# A helical minibinder against CheW

The binder covers a largely β-strand surface of CheW, a chemotaxis protein from a Bacillota bacterium. Isoleucines and a methionine form a hydrophobic patch there, bordered by charged side chains, loops and exposed backbone.

Target sequence: MDITDIVKQPNGAEEDEEQVQQITFLVDTEEYGVDALQVKEIIRYLPSVKVPNAPEPILGVINFRGEVIPVVDLRRTFGLSPLQIDEFTVIVIAETEGKIFGMAVDRILDMVNVPLSKLNENSGTITKDDRKHLKTMVKINGRLILILDLNKLIAFDTDDLKSLENK

Starting binder: MDYYKLEGFLGKRSFAEELTEEEEEEALEELRSMIEEVKEEEKGASEESRRRLRALIIIAVIEFRLLVFRRRRRRRR

A model of the two together, with the target as the first chain:
Amino acid sequence: MDITDIVKQPNGAEEDEEQVQQITFLVDTEEYGVDALQVKEIIRYLPSVKVPNAPEPILGVINFRGEVIPVVDLRRTFGLSPLQIDEFTVIVIAETEGKIFGMAVDRILDMVNVPLSKLNENSGTITKDDRKHLKTMVKINGRLILILDLNKLIAFDTDDLKSLENK
Amino acid sequence: MDYYKLEGFLGKRSFAEELTEEEEEEALEELRSMIEEVKEEEKGASEESRRRLRALIIIAVIEFRLLVFRRRRRRRR
Repeated sequence: MDITDIVKQPNGAEEDEEQVQQITFLVDTEEYGVDALQVKEIIRYLPSVKVPNAPEPILGVINFRGEVIPVVDLRRTFGLSPLQIDEFTVIVIAETEGKIFGMAVDRILDMVNVPLSKLNENSGTITKDDRKHLKTMVKINGRLILILDLNKLIAFDTDDLKSLENK
Repeated sequence: MDYYKLEGFLGKRSFAEELTEEEEEEALEELRSMIEEVKEEEKGASEESRRRLRALIIIAVIEFRLLVFRRRRRRRR
């Protein structure tokens, strides 16, 4: 097994990365995914501090490594029944376009490889209320994974998010 | 093993940019050891404690995979 490594020169082993790692998690009964490059950390649920007049999807704010960040409740965002906190509830800390925020979800699930081409397709078959926050849907290993568009998910004015920090 | 210690360990490392290869190896080995300790505690735990430990193990495994993923990305040149 001579893997000197590989690189098999050009051989097929060098065809780079048509795969993108996704971190997946459960919200209610469906599996959602986000790009692993956008995920900073996964922590157990911490109660957030409520902020008056926050947009409804915002549970509140938490202190993450000395920085106050907003936490979005994905069940509220998708119009689902309230999140029931238990031992599996997590906050996925993510960053998009320089903005750091948390997503409260029912449970973390997996890391999966998704072909880049599938992530770049815009399917017109997304028909649920949450399609405005989705980039696409992919089927991997028999599982349907709803890929989130984090920019659409947190399309709040950045100043609004910062004033949530200033309680 | 306290789950805060495991989370604190992962949170103190700046996995995106600052770890040397040796620091990455040390972090992976320590995380693997912590996961094994929690798995052993699960074997003797009550049902309530087992559920909490299982939840911690799931998070730790995903964090382990994230660390490996970040290390591989950094090593590609």

All structures and outcomes here are computed, and none has been checked by experiment.

The binder's third helix initially lies across the target's Ile42, Ile108 and Met111, reaching Phe88 at one end and Leu37 at the other. Each round mutates the running best and is compared with it. Contact partners belong to the target unless marked otherwise.

## The periphery and the third helix

Round 1 changes aspartate 2 to proline, serine 14 to aspartate, valine 61 to threonine and arginine 77 to glutamine, none of which steadily touches the target. Predicted affinity increases greatly, and all four are carried forward. The new residues also lack steady contacts, although the binder's Arg13 gains a backbone hydrogen bond to the target's Arg65. The contacts do little to explain so large a gain.

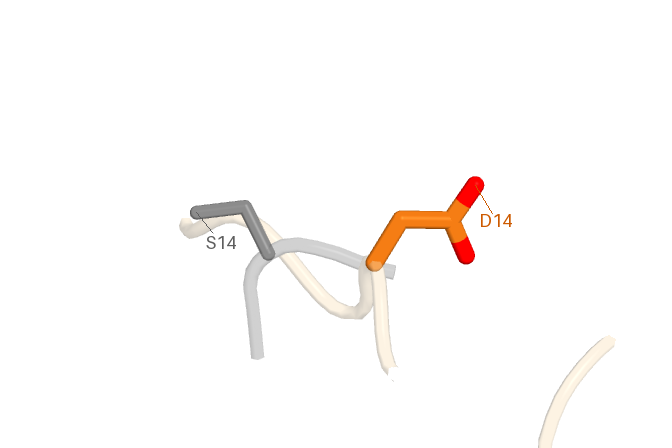
Serine 14 to aspartate, with the old side chain gray and the new orange; target residues, blue in close-ups, are too distant to appear. Each close-up shows one of several predicted models, with close polar atoms joined by dashes; the text goes by what most predictions agree on, which may be fewer bonds.

Round 2 mutates isoleucine 59 to serine and phenylalanine 64 to methionine. The isoleucine packs against Ile42, Arg44 and Val90; the phenylalanine has no steady partner. The modelled interaction gets much weaker, with no reliable placement of the binder. Serine is probably too small and polar for this patch, though methionine may contribute.

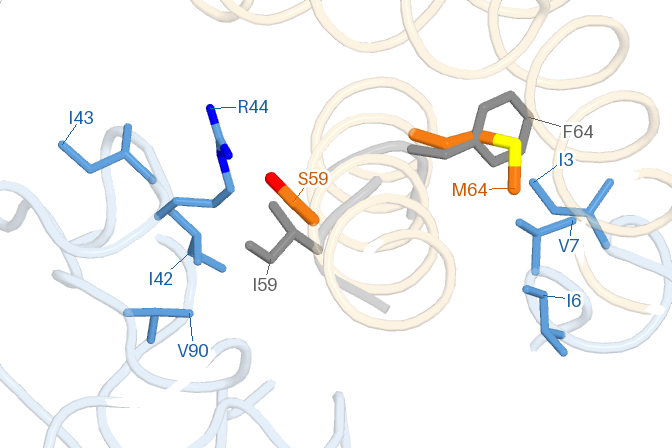
Isoleucine 59 to serine and phenylalanine 64 to methionine, overlaid on the earlier pose near the target's Ile6, Ile42, Arg44 and Val90.

Round 3 takes arginine 32 to leucine and arginine 73 to phenylalanine. Only the latter touches the target, at Leu37. The variant ranks about level, so the running best stays. Leucine reaches Ile6 and phenylalanine keeps Leu37, suggesting that this edge contact needs no charge.

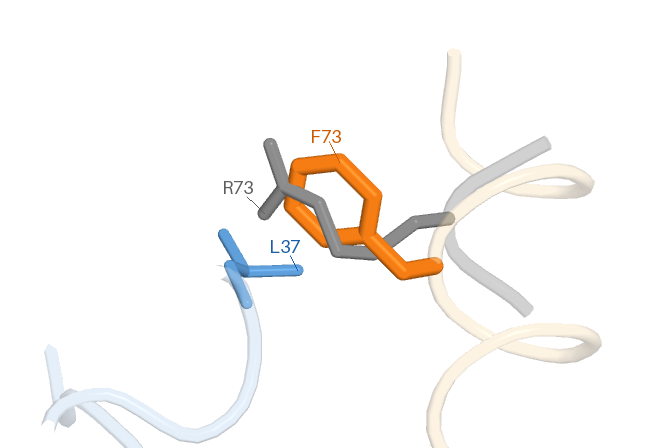
Arginine 73 to phenylalanine beside the target's Leu37.

Round 4 changes glutamate 63 to threonine and arginine 65 to lysine. The glutamate touches Glu41 and hydrogen-bonds to Ile42's backbone; the arginine pairs with Asp110 and both packs and hydrogen-bonds with Met111. By the model, binding is far less likely, and the pose is uncertain. Lysine preserves the charge, so threonine's shorter reach is the likelier cause.

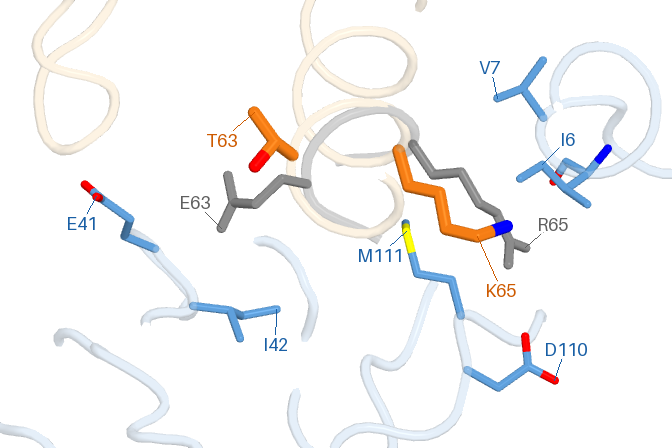
Glutamate 63 to threonine and arginine 65 to lysine, overlaid on the earlier pose near the target's Glu41, Ile42, Asp110 and Met111.

Round 5 mutates isoleucine 35 to glycine, away from the interface, and isoleucine 58 to valine, where the old side chain meets Phe88 and Ile108. The predicted effect is strongly negative, leaving no dependable pose. Glycine may destabilize the second helix, and valine may fall short of the target.

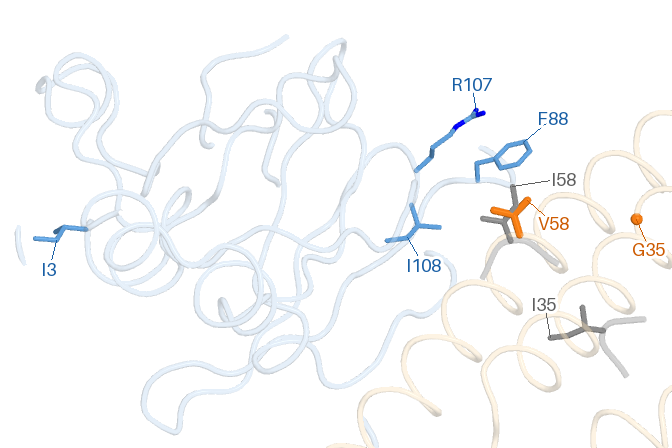
Isoleucine 58 to valine and isoleucine 35 to glycine, with the target's Ile3, Phe88, Arg107 and Ile108.

Round 6 changes arginine 70 to proline and arginine 73 to isoleucine. The first hydrogen-bonds to the backbone of Val39 and Lys40; the second rests on Leu37. This design ranks far lower, and the model cannot place it with confidence. Proline cannot donate those bonds and probably distorts the helix.

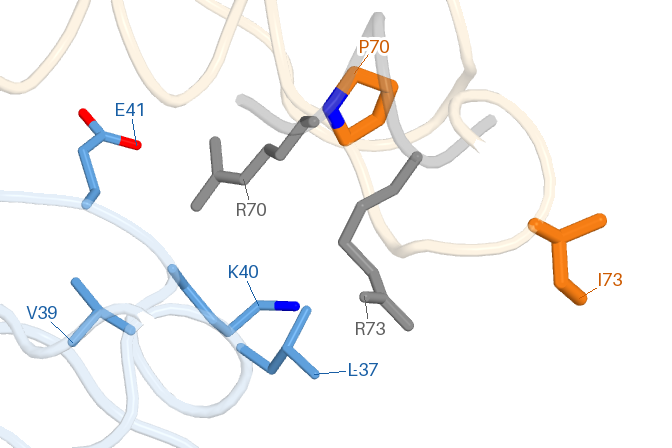
Arginine 70 to proline and arginine 73 to isoleucine, overlaid on the earlier pose by the target's Leu37, Val39 and Lys40.

## Around the target's Arg44 and Phe88

Round 7 mutates glutamate 7 to leucine, arginine 32 to asparagine, glutamate 36 to leucine and arginine 51 to isoleucine. Glutamate 7 forms a salt bridge with Arg44, arginine 51 pairs with Asp86 and Glu87, and the others lack steady contacts. Predicted affinity decreases. Leucine 7 only grazes Arg44, isoleucine 51 packs on Glu87 and Phe88, and the binder's Ile59 loses Ile42. Losing the Arg44 pairing or the central packing could be responsible.

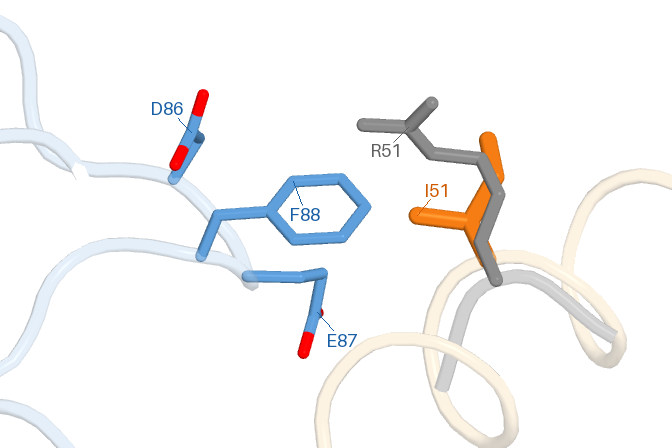
Arginine 51 to isoleucine beside the target's Asp86, Glu87 and Phe88.

Round 8 takes glycine 11 to leucine and alanine 55 to proline. The glycine brushes the target's Arg65, while the alanine sits against Glu87 and Phe88. The modelled interaction gets weaker. Both replacements keep those contacts, but the binder's Arg51 loses Asp86 and its Ile58 loses Phe88, perhaps because proline bends the helix.

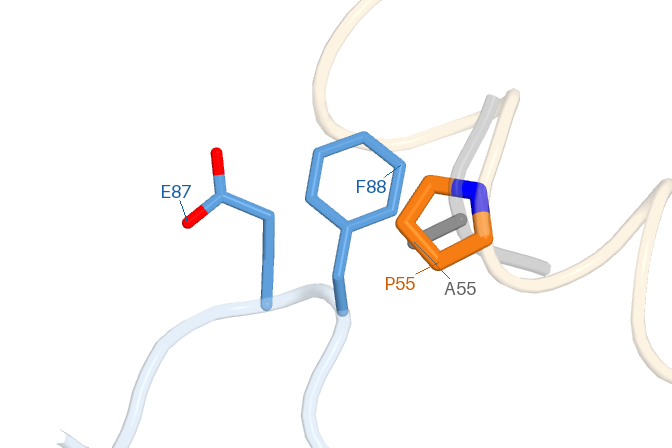
Alanine 55 to proline against the target's Glu87 and Phe88.

Round 9 changes glycine 11 to aspartate, arginine 13 to threonine, isoleucine 59 to leucine and arginine 65 to lysine. Arginine 13 pairs with Glu41 but sits near the target's like-charged Arg65; the others contact the target's Arg65, Ile42 and Asp110, respectively. The variant ranks higher and becomes the running best. Aspartate bridges to Arg44, threonine retains the backbone bond to Arg65, leucine still covers Ile42, and lysine keeps Asp110. Better charge matching may explain the gain, though no mutation is isolated.

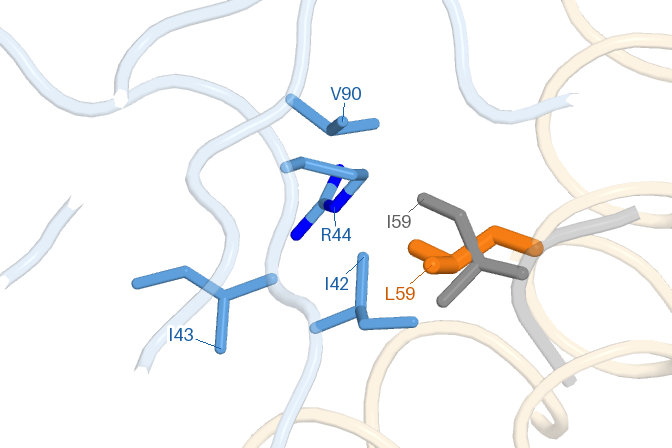
Isoleucine 59 to leucine among the target's Ile42, Ile43, Arg44 and Val90.

## The central strand and its neighboring loop

Round 10 mutates arginine 32 to glutamine, leucine 56 to serine, glutamate 63 to valine and arginine 70 to asparagine. The first two skim Ile3 and Arg44; the last two bond to the backbone of Ile42, Val39 and Lys40. Predicted affinity decreases sharply. Glutamine packs on Ile3, but valine and asparagine make none of the backbone bonds, which probably anchor the helix.

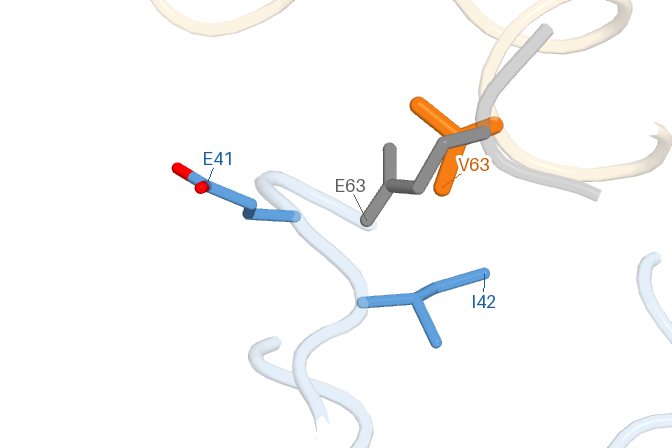
Glutamate 63 to valine beside the target's Glu41 and Ile42.

Round 11 changes leucine 10 to tyrosine, leucine 59 to arginine, phenylalanine 69 to methionine and arginine 75 to lysine. Leucine 10 lightly touches the target's Glu41 and Arg65, leucine 59 covers Ile42 and Arg44, and arginine 75 is free. The phenylalanine spans Gln21, Ala36, Leu37 and Met111. The model finds binding much less likely. Tyrosine gains a backbone bond to Arg65, but methionine misses Met111, and arginine 59 puts a plausibly unfavorable charge against Ile42, Ile43 and Arg44.

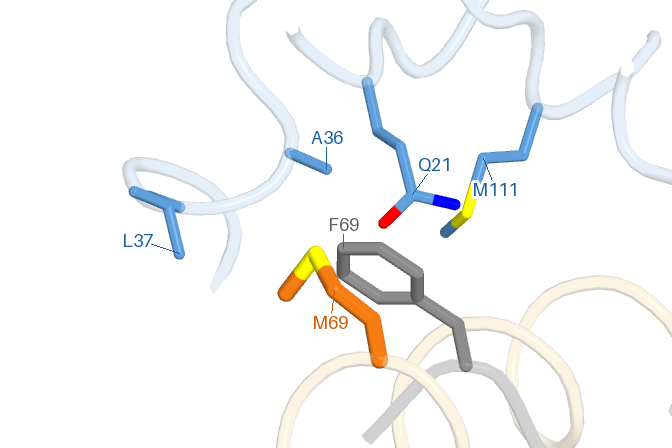
Phenylalanine 69 to methionine, with the target's Gln21, Ala36, Leu37 and Met111.

Round 12 takes leucine 10 to valine, aspartate 11 to glutamate, arginine 54 to glycine and arginine 71 to lysine. The aspartate pairs with Arg44; the others touch weakly (position 54 at Phe88) or not at all. The design ranks much lower. The pose shifts, positions 10 and 11 disengage, and the binder's Thr13 loses its backbone bond. Retaining the negative charge seems insufficient here, though glycine may also loosen the third helix.

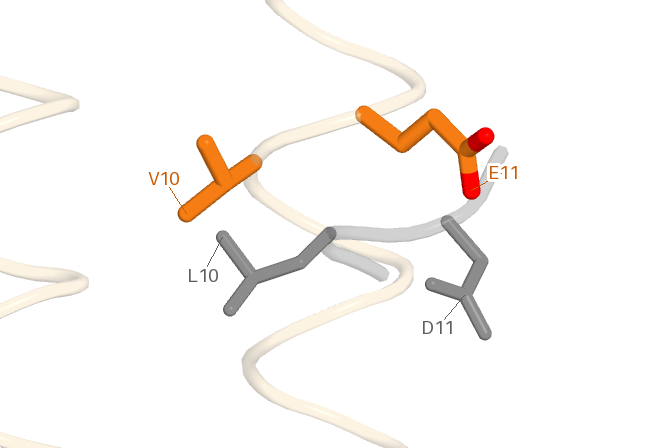
Aspartate 11 to glutamate and leucine 10 to valine, with the old binder overlaid on the new pose.

Round 13 mutates phenylalanine 15 to proline, arginine 52 to tyrosine, arginine 73 to methionine and arginine 76 to histidine. The phenylalanine packs on Glu41 and bonds to it through the backbone. Arginine 52 grazes Glu87, arginine 73 meets Leu37, and arginine 76 is free. The predicted effect is negative. Tyrosine hydrogen-bonds to Arg44, but the pose moves, and these Glu41 and Leu37 contacts disappear, as does the binder's Glu7 salt bridge. Proline, lacking an amide hydrogen, may disrupt the loop.

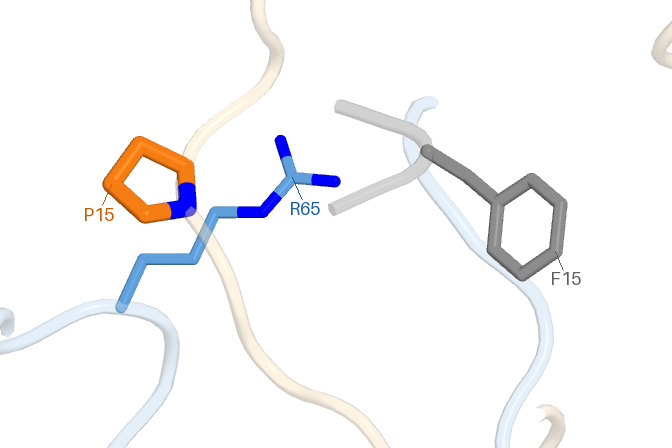
Phenylalanine 15 to proline near the target's Arg65, with the old binder overlaid on the new pose.

## The rim of the hydrophobic patch

Round 14 changes isoleucine 58 to glutamate, at Phe88, and phenylalanine 69 to valine, in the patch spanning Gln21 to Met111. The modelled interaction gets stronger, and both are kept. Glutamate retains Phe88 and adds a salt bridge to Arg107. Valine keeps Gln21 and Met111, while the binder's Leu66 gains Ala36 and its Val68 gains Ile6. The new charge pair, a closer fit, or both may help.

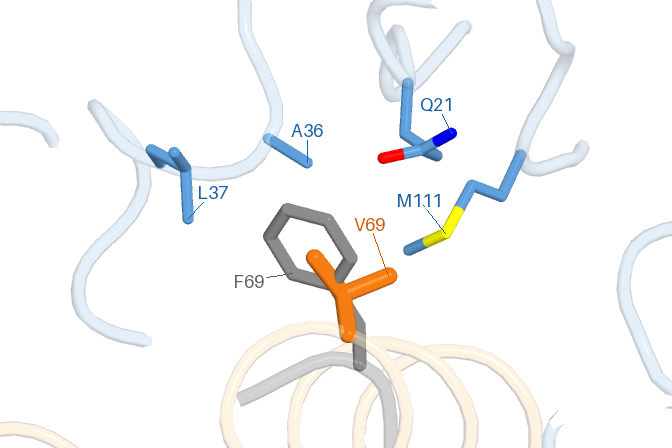
Phenylalanine 69 to valine, with the target's Gln21, Ala36, Leu37 and Met111.

Round 15 takes arginine 51 to methionine and arginine 72 to alanine. The former pairs with Asp86 and Glu87; the latter brushes Val7. Predicted affinity is essentially unchanged, and neither is adopted. Methionine only skims Glu87 and Phe88, and alanine makes no steady contact, suggesting that these salt bridges are dispensable.

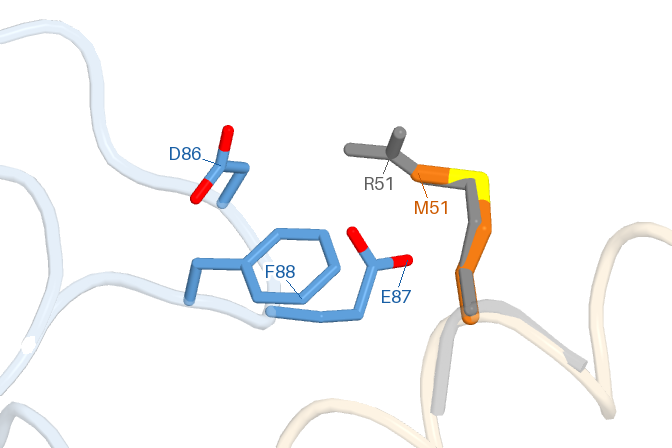
Arginine 51 to methionine beside the target's Asp86, Glu87 and Phe88.

Round 16 mutates aspartate 14 to tyrosine and alanine 16 to lysine. The aspartate pairs with the target's Arg65, near Glu41; the alanine makes a backbone bond to Lys40 and packs on the target's Lys40 and Phe64. The variant ranks lower. Tyrosine rests on Glu41, lysine disengages, and binder positions 10, 13 and 15 lose backbone bonds. Larger side chains probably unseat the loop.

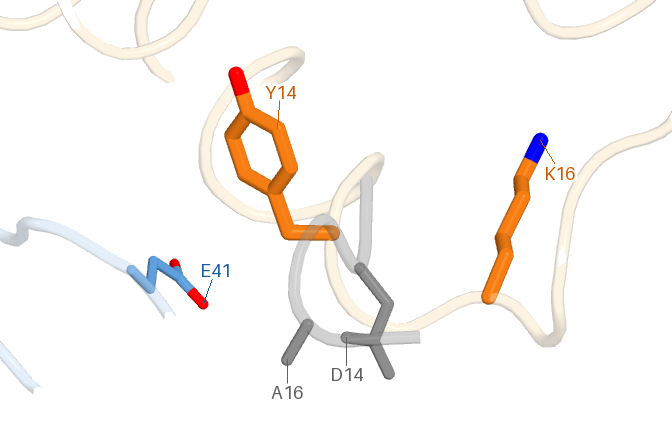
Aspartate 14 to tyrosine and alanine 16 to lysine near the target's Glu41, with the old binder overlaid on the new pose.

## What the target favors

The best design combines rounds 1, 9 and 14. It ranks far above the start, with a confidently predicted interface.

Final binder: MPYYKLEGFLDKTDFAEELTEEEEEEALEELRSMIEEVKEEEKGASEESRRRLRALIELATIEFKLLVVRRRRRRRQ

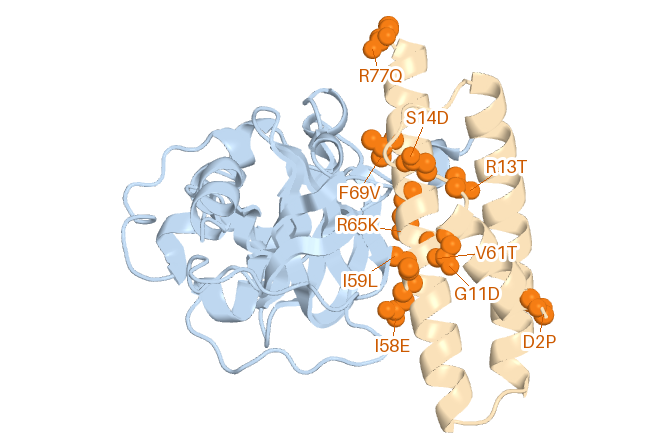
The final complex, with the target pale blue, the binder pale orange and changed side chains as orange spheres.

The predictions favor hydrophobic residues at binder positions 59, 62, 66 and 69, covering the target's Ile42, Ile108, Ile23 and Met111. They also favor long polar side chains, the binder's Glu63 and Arg70, reaching the backbone of Val39, Lys40 and Ile42.

Around this center, the preferred design matches charges: binder Glu7 and Asp11 face the target's Arg44, Asp14 its Arg65, Glu58 its Arg107, and Lys65 its Asp110. Charge at binder positions 51 and 73 appears optional.

Most mutations come in groups, so individual preferences remain inferences. The predictions argue against serine or arginine at binder position 59, shorter side chains at 63 and 70, proline or glycine within the second and third helices, and proline or added bulk in the loop at positions 14 to 16.